Interviewer: What surface does this antibody Fv cover on its target, a DUF732 domain-containing protein from Mycolicibacterium?

Designer: An acidic, mostly helical patch with a short loop. All structures and outcomes here are computed predictions, not measurements.

Interviewer: The target sequence is: MAALLVGAGGVVAAAPANAGKDDDEFIELLDIEGVPYANETEVIRAGKQYCLDRSRPNANMGQVNNDVMTKMEWSISELQDFARSAMRTLC

The starting design is: VH: EVKLVESGGGLVKPGGSLKLSCAASGFSVDEYYMSWVRQTADKRLEWVASINASGRTSYSGSVKGRFTISRDIARNILYLQMSSLRSEDTAMYYCARLDLDIRGLDYWGQGTLVTVSA VL: DVVVTQTPLSLPVSLGDQASISCRSSQSLRRSKRKTHLEWYLQKPGQSPKLLIYKVSNRFSGVPDRFSGSGSGTDFTLKISRVEAEDLGVYYCFQVHNGIWTFGGGTKLEIK

Predicted starting complex, target first:
């Protein structure tokens, strides 16, 4: 974990050493698998939210999956590719 | 150990059909992104088709509508059904596995030769 | 479609020479600085292709350290610091983008 606070008048929190790398790796897997997405920022947010949702106690994965498929307009197989890619990188 | 063995190649006339097989061992074909890659006489490598772990298929433009990639998970076999064959389909056909962790084709079979000739 | 252009097509060398092979990707205009991954394969005479370098610069298991990969964006290079007889064959670069798999045209490394 790398968090940097700069004193009064200018605190810059450094990103964790892996944050941007995990995002890049996630996008690469989606590109390899051919998962369609409108833009990288949107799909990275969806991936991170997916990881948070699945980690909740008593998560309703049926609902989580349906919400992602609806928002991203994905088939079940595209969701599976997305989920596998998120699990290998962001989760 | 990981092994891929292609079979089913041969001589076929234009317009004909042929089905290639790739017997896999040491891993399950539904756990990896599997592909067929061909090599023409001029040594160029051309991607043909792929099927990922979820079962989603992709085809190069040159074969789309004529070739079908499929798998038999129980027997651990990858297939390529080729139809409406043309002379430009003449090539050595390789079965290859893409490892998503390294993002590369880490294992290839020995290839099976398909010759399309009048 | 992405086109991957590889140069030279033929590279005659003497054993012990340094060799350098280039690969250029014809990417569409991109606004992101996201790194594009590229792999290198070697096909020795009578064999199937074998993975040599993945993710631009990482040597695959068993690949000698005389092989090095570098590059970014659209331009990538494979270098062999001291060519040995076992290095002879055809080298290919490779990319996957948006489910489309693209190989370079190949570079034949051969004895002068």
């Amino acid at each position: 974990m790398a968090a940097l606070l700069v004193g009064a008048g200018g605190v810059v929190a450094a990103a964790p050493a892996n944050a941007g790398k995990d995002d890049d790796e996630f996008i690469e897997l989606l590109d390899i698998e051919g998962v369609p997405y409108a833009n990288e920022t949107e799909v990275i947010r969806a991936g991170k939210q997916y990881c948070l949702d699945r980690s909740r106690p008593n998560a309703n994965m049926g609902q989580v999956n349906n919400d992602v498929m609806t928002k991203m307009e994905w088939s079940i197989s595209e969701l599976q590719d997305f989920a596998r890619s998120a699990m290998r990188t962001l989760c | 150990e990981v092994k891929l063995v292609e079979s089913g190649g041969g001589l076929v006339k234009p317009g004909g059909s042929l089905k290639l097989s790739c017997a896999a061992s040491g891993f399950s074909v539904d756990e990896y992104y599997m592909s067929w890659v061909r090599q023409t006489a001029d040594k160029r490598l051309e991607w043909v088709a792929s099927i990922n772990a979820s079962g989603r298929t992709s085809y190069s433009g040159s074969v789309k509508g004529r070739f079908t990639i499929s798998r038999d998970i129980a027997r651990n076999i990858l297939y390529l059904q080729m139809s409406s064959l043309r002379s430009e389909d003449t090539a050595m056909y390789y079965c290859a596995r893409l490892d998503l962790d390294i993002r590369g084709l880490d294992y290839w079979g020995q290839g099976t030769l398909v010759t399309v000739s009048a | 479609d992405v086109v991957v252009t590889q140069t030279p097509l033929s590279l005659p060398v003497s054993l012990g020479d340094q060799a350098s092979i280039s690969c250029r990707s014809s990417q569409s205009l991109r606004r992101s600085k996201r790194k594009t991954h590229l792999e290198w394969y070697l096909q020795k005479p009578g064999q199937s292709p074998k993975l040599l370098i993945y993710k631009v610069s990482n040597r695959f298991s068993g690949v000698p350290d005389r092989f090095s990969g570098s590059g970014s964006g659209t331009d990538f290079t494979l270098k062999i610091s001291r060519v040995e007889a076992e290095d002879l064959g055809v080298y290919y670069c490779f990319q996957v983008h948006n489910g489309i798999w693209t190989f370079g045209g190949g570079t034949k490394l051969e004895i002068k």

Numbering is sequential along each chain, and residues without VH or VL belong to the target. Would VH R103K, in CDR-H3, hurt binding?

Designer: Yes, it's predicted to hurt. Lysine keeps arginine's salt bridges to Glu25 and Glu28 and its contact with Leu29 and Ile32, though VL Arg34 leaves Ile27. The contacts don't clearly explain the drop.

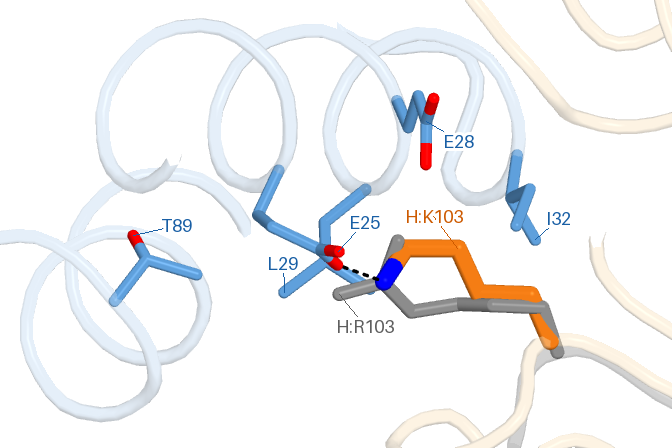
VH R103K near Glu25, Glu28, Leu29 and Ile32, with the old side chain gray, the new orange and target residues blue. Only one of the repeated predictions is pictured each time, with dashes for its possible hydrogen bonds; the text counts only contacts that most of the models share.

Interviewer: Evaluate VL R34F, in CDR-L1.

Designer: No discernible effect on predicted affinity. Arginine lies against Ile27 and pairs with Asp31 and Glu40, while phenylalanine makes no lasting contact. Those salt bridges appear dispensable.

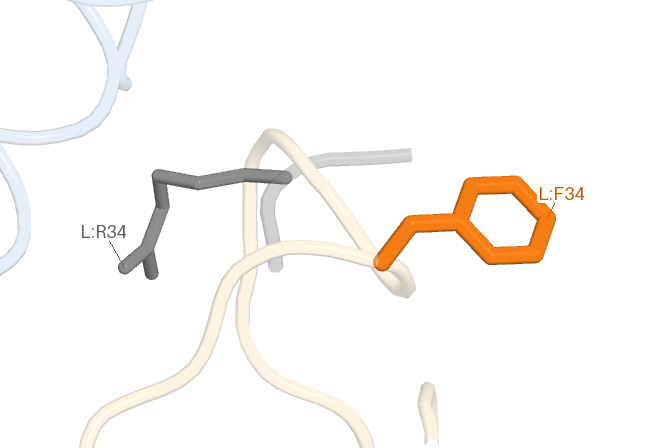
VL R34F, with the old binder overlaid on the new pose and no target residue close enough to draw.

Interviewer: Is VH L100N, in CDR-H3, deleterious?

Designer: Yes, severely, in the predictions. Leucine rests on Leu29, whereas asparagine only grazes Arg88, and VL Arg34 loses Ile27. A polar amide probably cannot replace that hydrophobic contact.

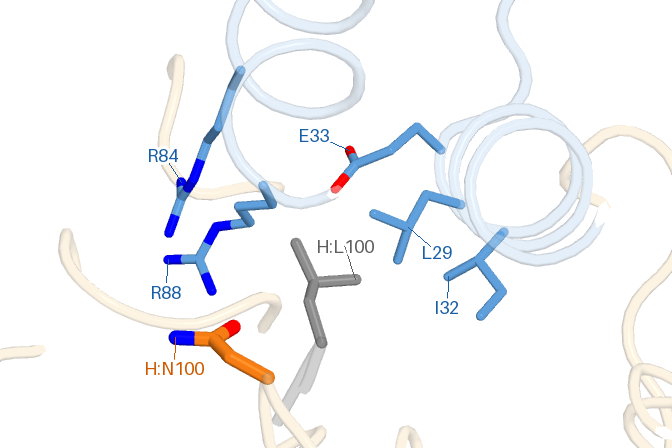
VH L100N near Leu29, Ile32 and Arg88.

Interviewer: Would VH Y33L, in CDR-H1, weaken the grip?

Designer: No, likely no real effect. Leucine gives up tyrosine's hydrogen bond to the Ile32 backbone and its contact with Glu33, but still covers Ile32, which may be what matters. VH Leu100 picks up Glu33, while VL Arg34 and VL Lys55 lose contacts.

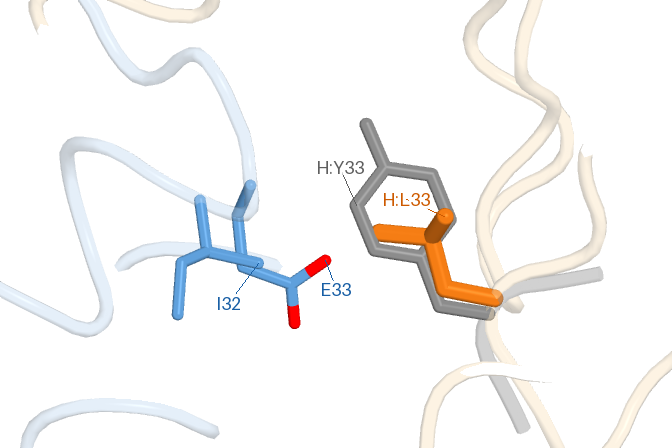
VH Y33L beside Ile32 and Glu33.

Interviewer: What does VH S58H, in CDR-H2, do to affinity?

Designer: Predicted affinity increases. Serine has no stable contact, while histidine brushes Glu33 and Gly34, and VH Ser54 settles against Ser77. The longer side chain may fill out the interface's edge. This variant becomes the best design so far.

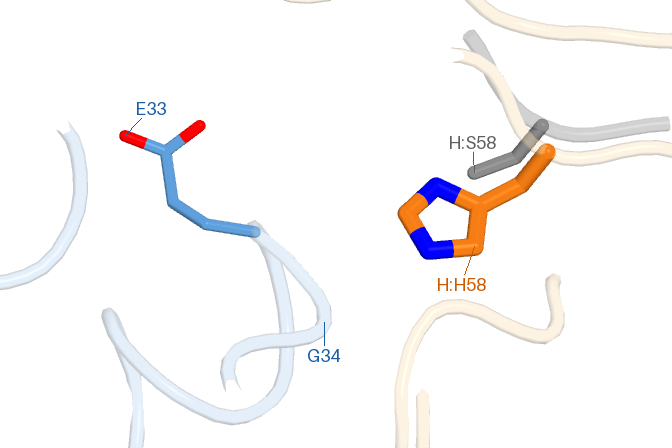
VH S58H beside Glu33 and Gly34.

Interviewer: Is VL H37N, in CDR-L1, detrimental?

Designer: No, it is predicted to be neutral. Histidine sits against Glu28, and asparagine only skims Glu28 and Ile32, so close contact here seems optional. Histidine stays.

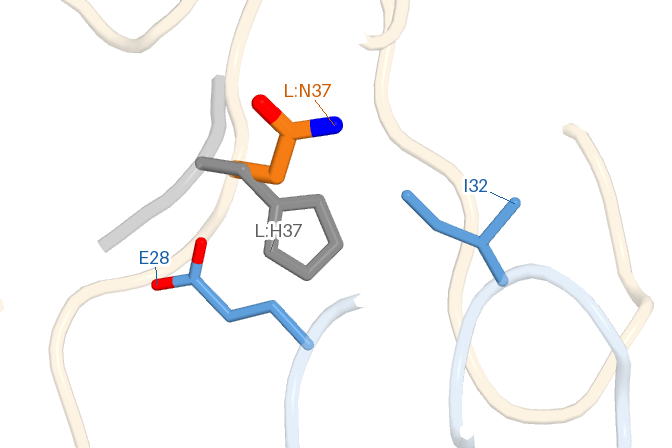
VL H37N near Glu28 and Ile32.

Interviewer: Would VH R56K, in CDR-H2, hurt?

Designer: Yes, it's predicted to hurt badly. Arginine hydrogen-bonds to the backbone of Glu33 and Gly34, lies along Ser77 and Glu78, and forms salt bridges with Glu78 and Asp81. Lysine keeps only the Asp81 pairing. Charge alone seems insufficient: arginine's broad guanidinium group can link loop and helix at once.

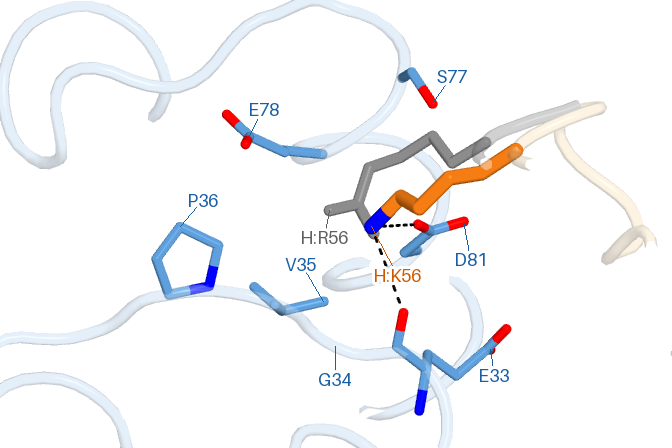
VH R56K among Glu33, Gly34, Ser77, Glu78 and Asp81.

Interviewer: Evaluate VL G99A, in CDR-L3.

Designer: Computed affinity rises. Both residues make the same backbone-to-backbone hydrogen bond with Asp31, so contacts don't explain the gain. Alanine, being less flexible, may steady the loop. This swap joins VH S58H in the best design so far.

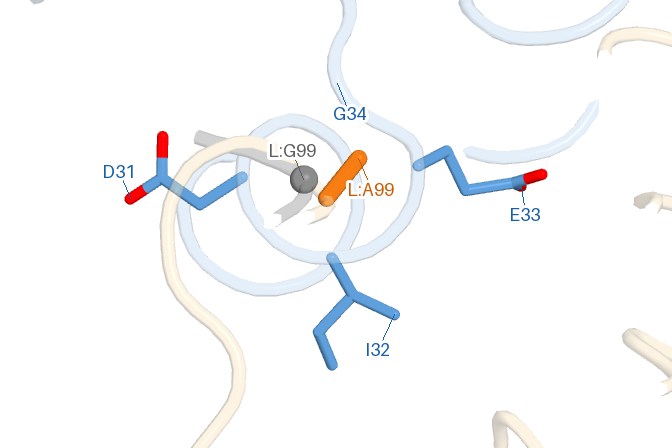
VL G99A near Asp31 and Ile32.

Interviewer: Is VH S54T, in CDR-H2, deleterious?

Designer: Yes, it is predicted to be. Serine touches Ser77 and hydrogen-bonds to Asp81 and Arg84. Threonine presses against Gln80 and Asp81, keeping the Asp81 bond but losing Ser77 and Arg84. VH Tyr33 and VH Leu100 also lose Glu33, and VL Arg34 loses Asp24. The extra methyl may crowd the helix.

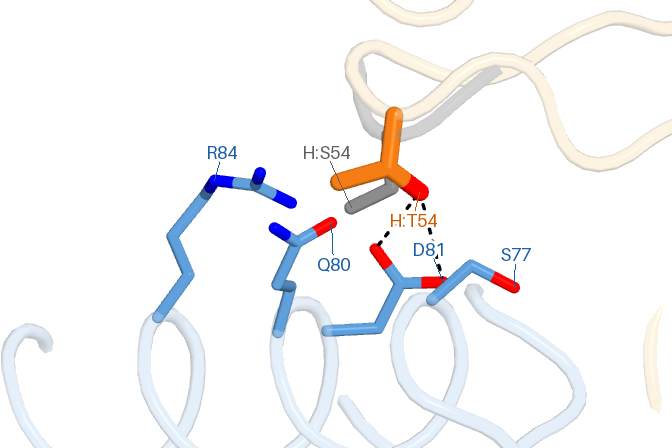
VH S54T beside Ser77, Gln80, Asp81 and Arg84.

Interviewer: Would VL F60A, in CDR-L2, loosen binding?

Designer: No, little change is expected. Neither residue keeps contact with the target, which probably explains why removing the ring hardly matters.

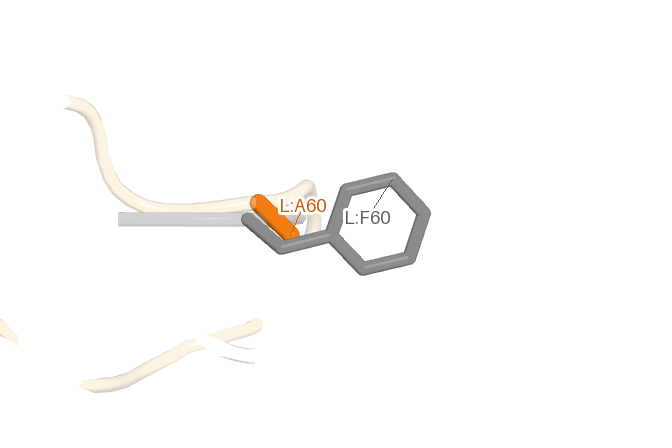
VL F60A, with no target residue near enough to draw.

Interviewer: What is the effect of VH R56Y?

Designer: Predicted affinity falls sharply. The variant cannot be placed reliably on the target, so its contacts are uncertain. Tyrosine presumably cannot reproduce arginine's pairing with Glu78 and Asp81 while also bonding to the loop backbone.

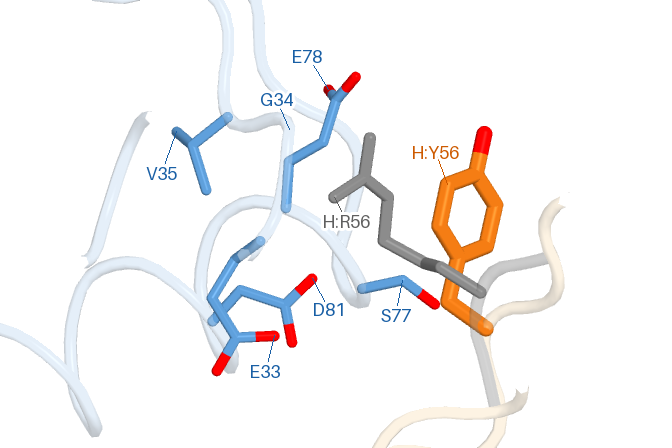
VH R56Y with Glu33, Gly34, Glu78 and Asp81.

Interviewer: Is VL H37K harmful to binding?

Designer: No, it comes out neutral in the predictions. Lysine keeps histidine's contact with Glu28 and adds salt bridges to Glu25 and Glu28, while VL Arg31 pairs with Asp31. Such pairs may barely repay the cost of shedding water. Histidine remains.

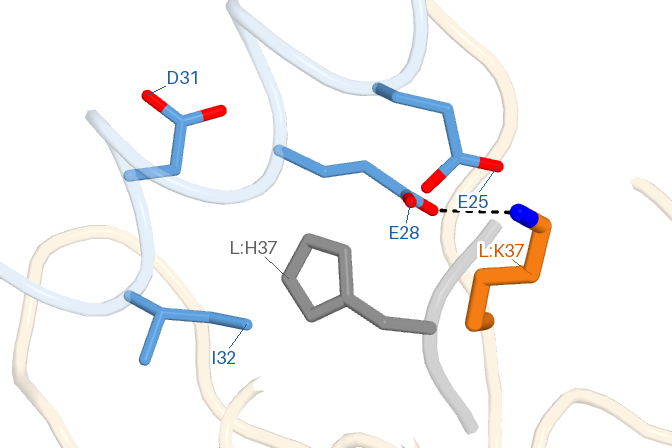
VL H37K near Glu25, Glu28 and Asp31.

Interviewer: Would VH S54H hurt?

Designer: Yes, a large loss is predicted. Histidine retains serine's hydrogen bonds to Asp81 and Arg84 but leans on Asp81 instead of Ser77, and VH Tyr33 loses Glu33. Taken with threonine, this suggests that bulk is the problem.

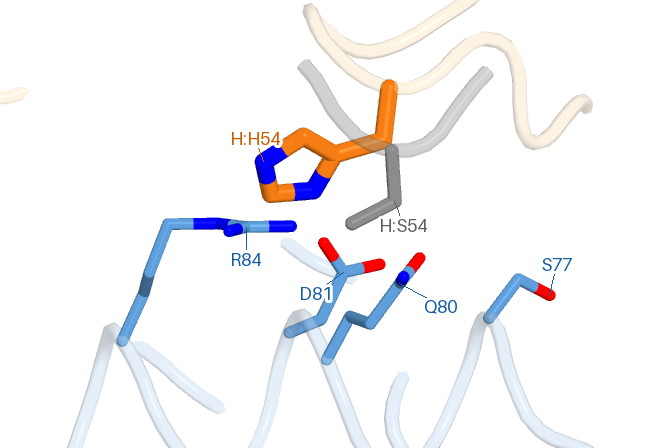
VH S54H beside Ser77, Asp81 and Arg84.

Interviewer: Evaluate VH L100G.

Designer: Modelled affinity decreases. Leucine now contacts Leu29 and Glu33, whereas glycine only skims Leu29 and Arg88. As with asparagine, the likely cost is lost hydrophobic contact.

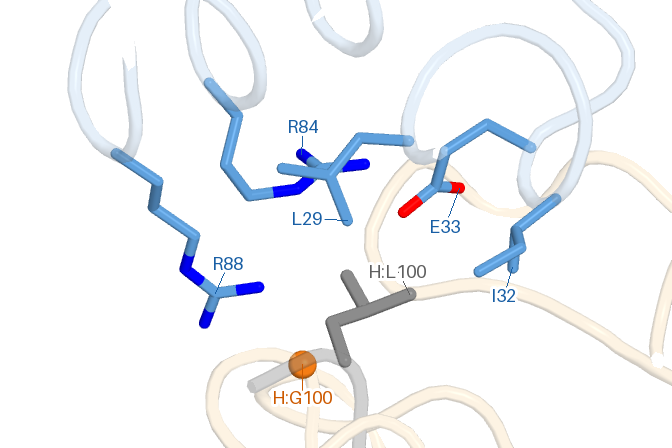
VH L100G near Leu29, Glu33 and Arg88.

Interviewer: Is VH D101W, in CDR-H3, deleterious?

Designer: No, the prediction is neutral. Aspartate's salt bridge with Arg88 gives way to tryptophan lying against that residue. VH Leu100 and the VL Ala99 backbone gain contact with Ile32, while VL Lys55 loses Glu25. These changes may cancel, and aspartate stays.

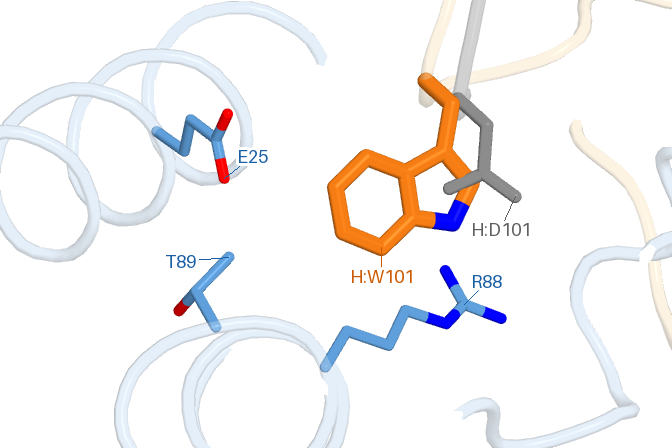
VH D101W near Glu25 and Arg88, with the old binder overlaid on the new pose.

Interviewer: Would VH L98F, in CDR-H3, hurt binding?

Designer: No, it should help, according to the predictions. Leucine by now only grazes Ile32, while phenylalanine sits firmly against it, probably burying more hydrophobic surface. VL Arg31 also gains a salt bridge with Asp31, and VL Ser32 a hydrogen bond with Glu40. The swap is kept.

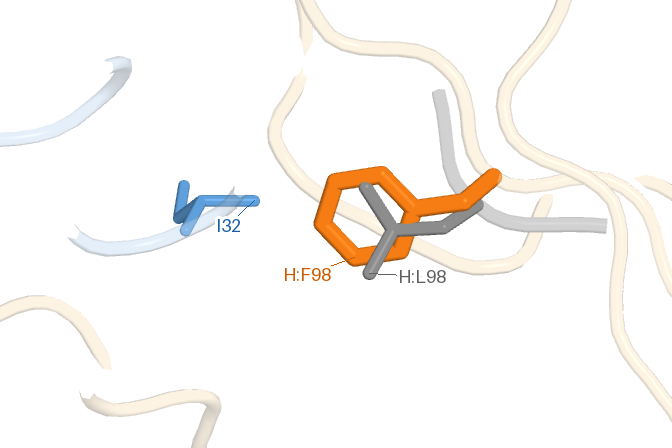
VH L98F beside Ile32.

Interviewer: Which design is best overall?

Designer: The one combining VH S58H, VL G99A and VH L98F. It is predicted to bind far better than the start, with a confidently modelled interface. Its sequence is: VH: EVKLVESGGGLVKPGGSLKLSCAASGFSVDEYYMSWVRQTADKRLEWVASINASGRTHYSGSVKGRFTISRDIARNILYLQMSSLRSEDTAMYYCARFDLDIRGLDYWGQGTLVTVSA VL: DVVVTQTPLSLPVSLGDQASISCRSSQSLRRSKRKTHLEWYLQKPGQSPKLLIYKVSNRFSGVPDRFSGSGSGTDFTLKISRVEAEDLGVYYCFQVHNAIWTFGGGTKLEIK

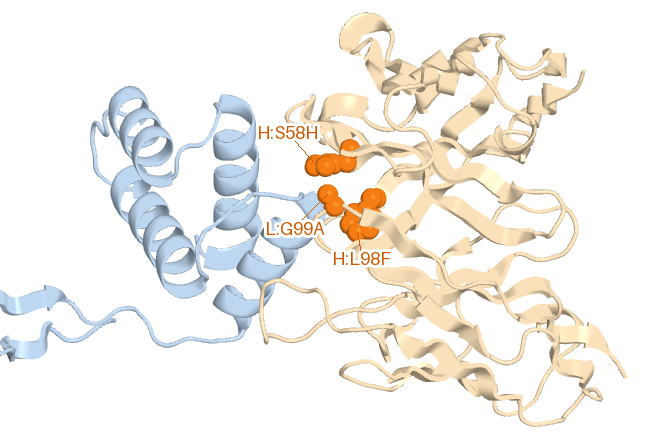
The final complex, with the target pale blue, the binder pale orange and side chains that differ from the start as orange spheres.

Interviewer: What does this target want from a binder?

Designer: The predictions favor a hydrophobic center with precisely fitted polar contacts around it. VH Phe98, VH Tyr33 and VL Val96 cover Ile32, and VH Leu100 covers Leu29. VH Arg56 links the Glu33 and Gly34 backbone to Glu78 and Asp81, small VH Ser54 fits against Asp81 and Arg84, and VH Arg103 meets Glu25 and Glu28. Histidine is favored at VH 58, and alanine at VL 99, whose backbone bonds to Asp31.

They disfavor lysine for either of those arginines, tyrosine at VH 56, added bulk at VH 54, and asparagine or glycine at VH 100. Although the surface is acidic, adding a positive charge at VL 37 or removing one at VL 34 makes little predicted difference.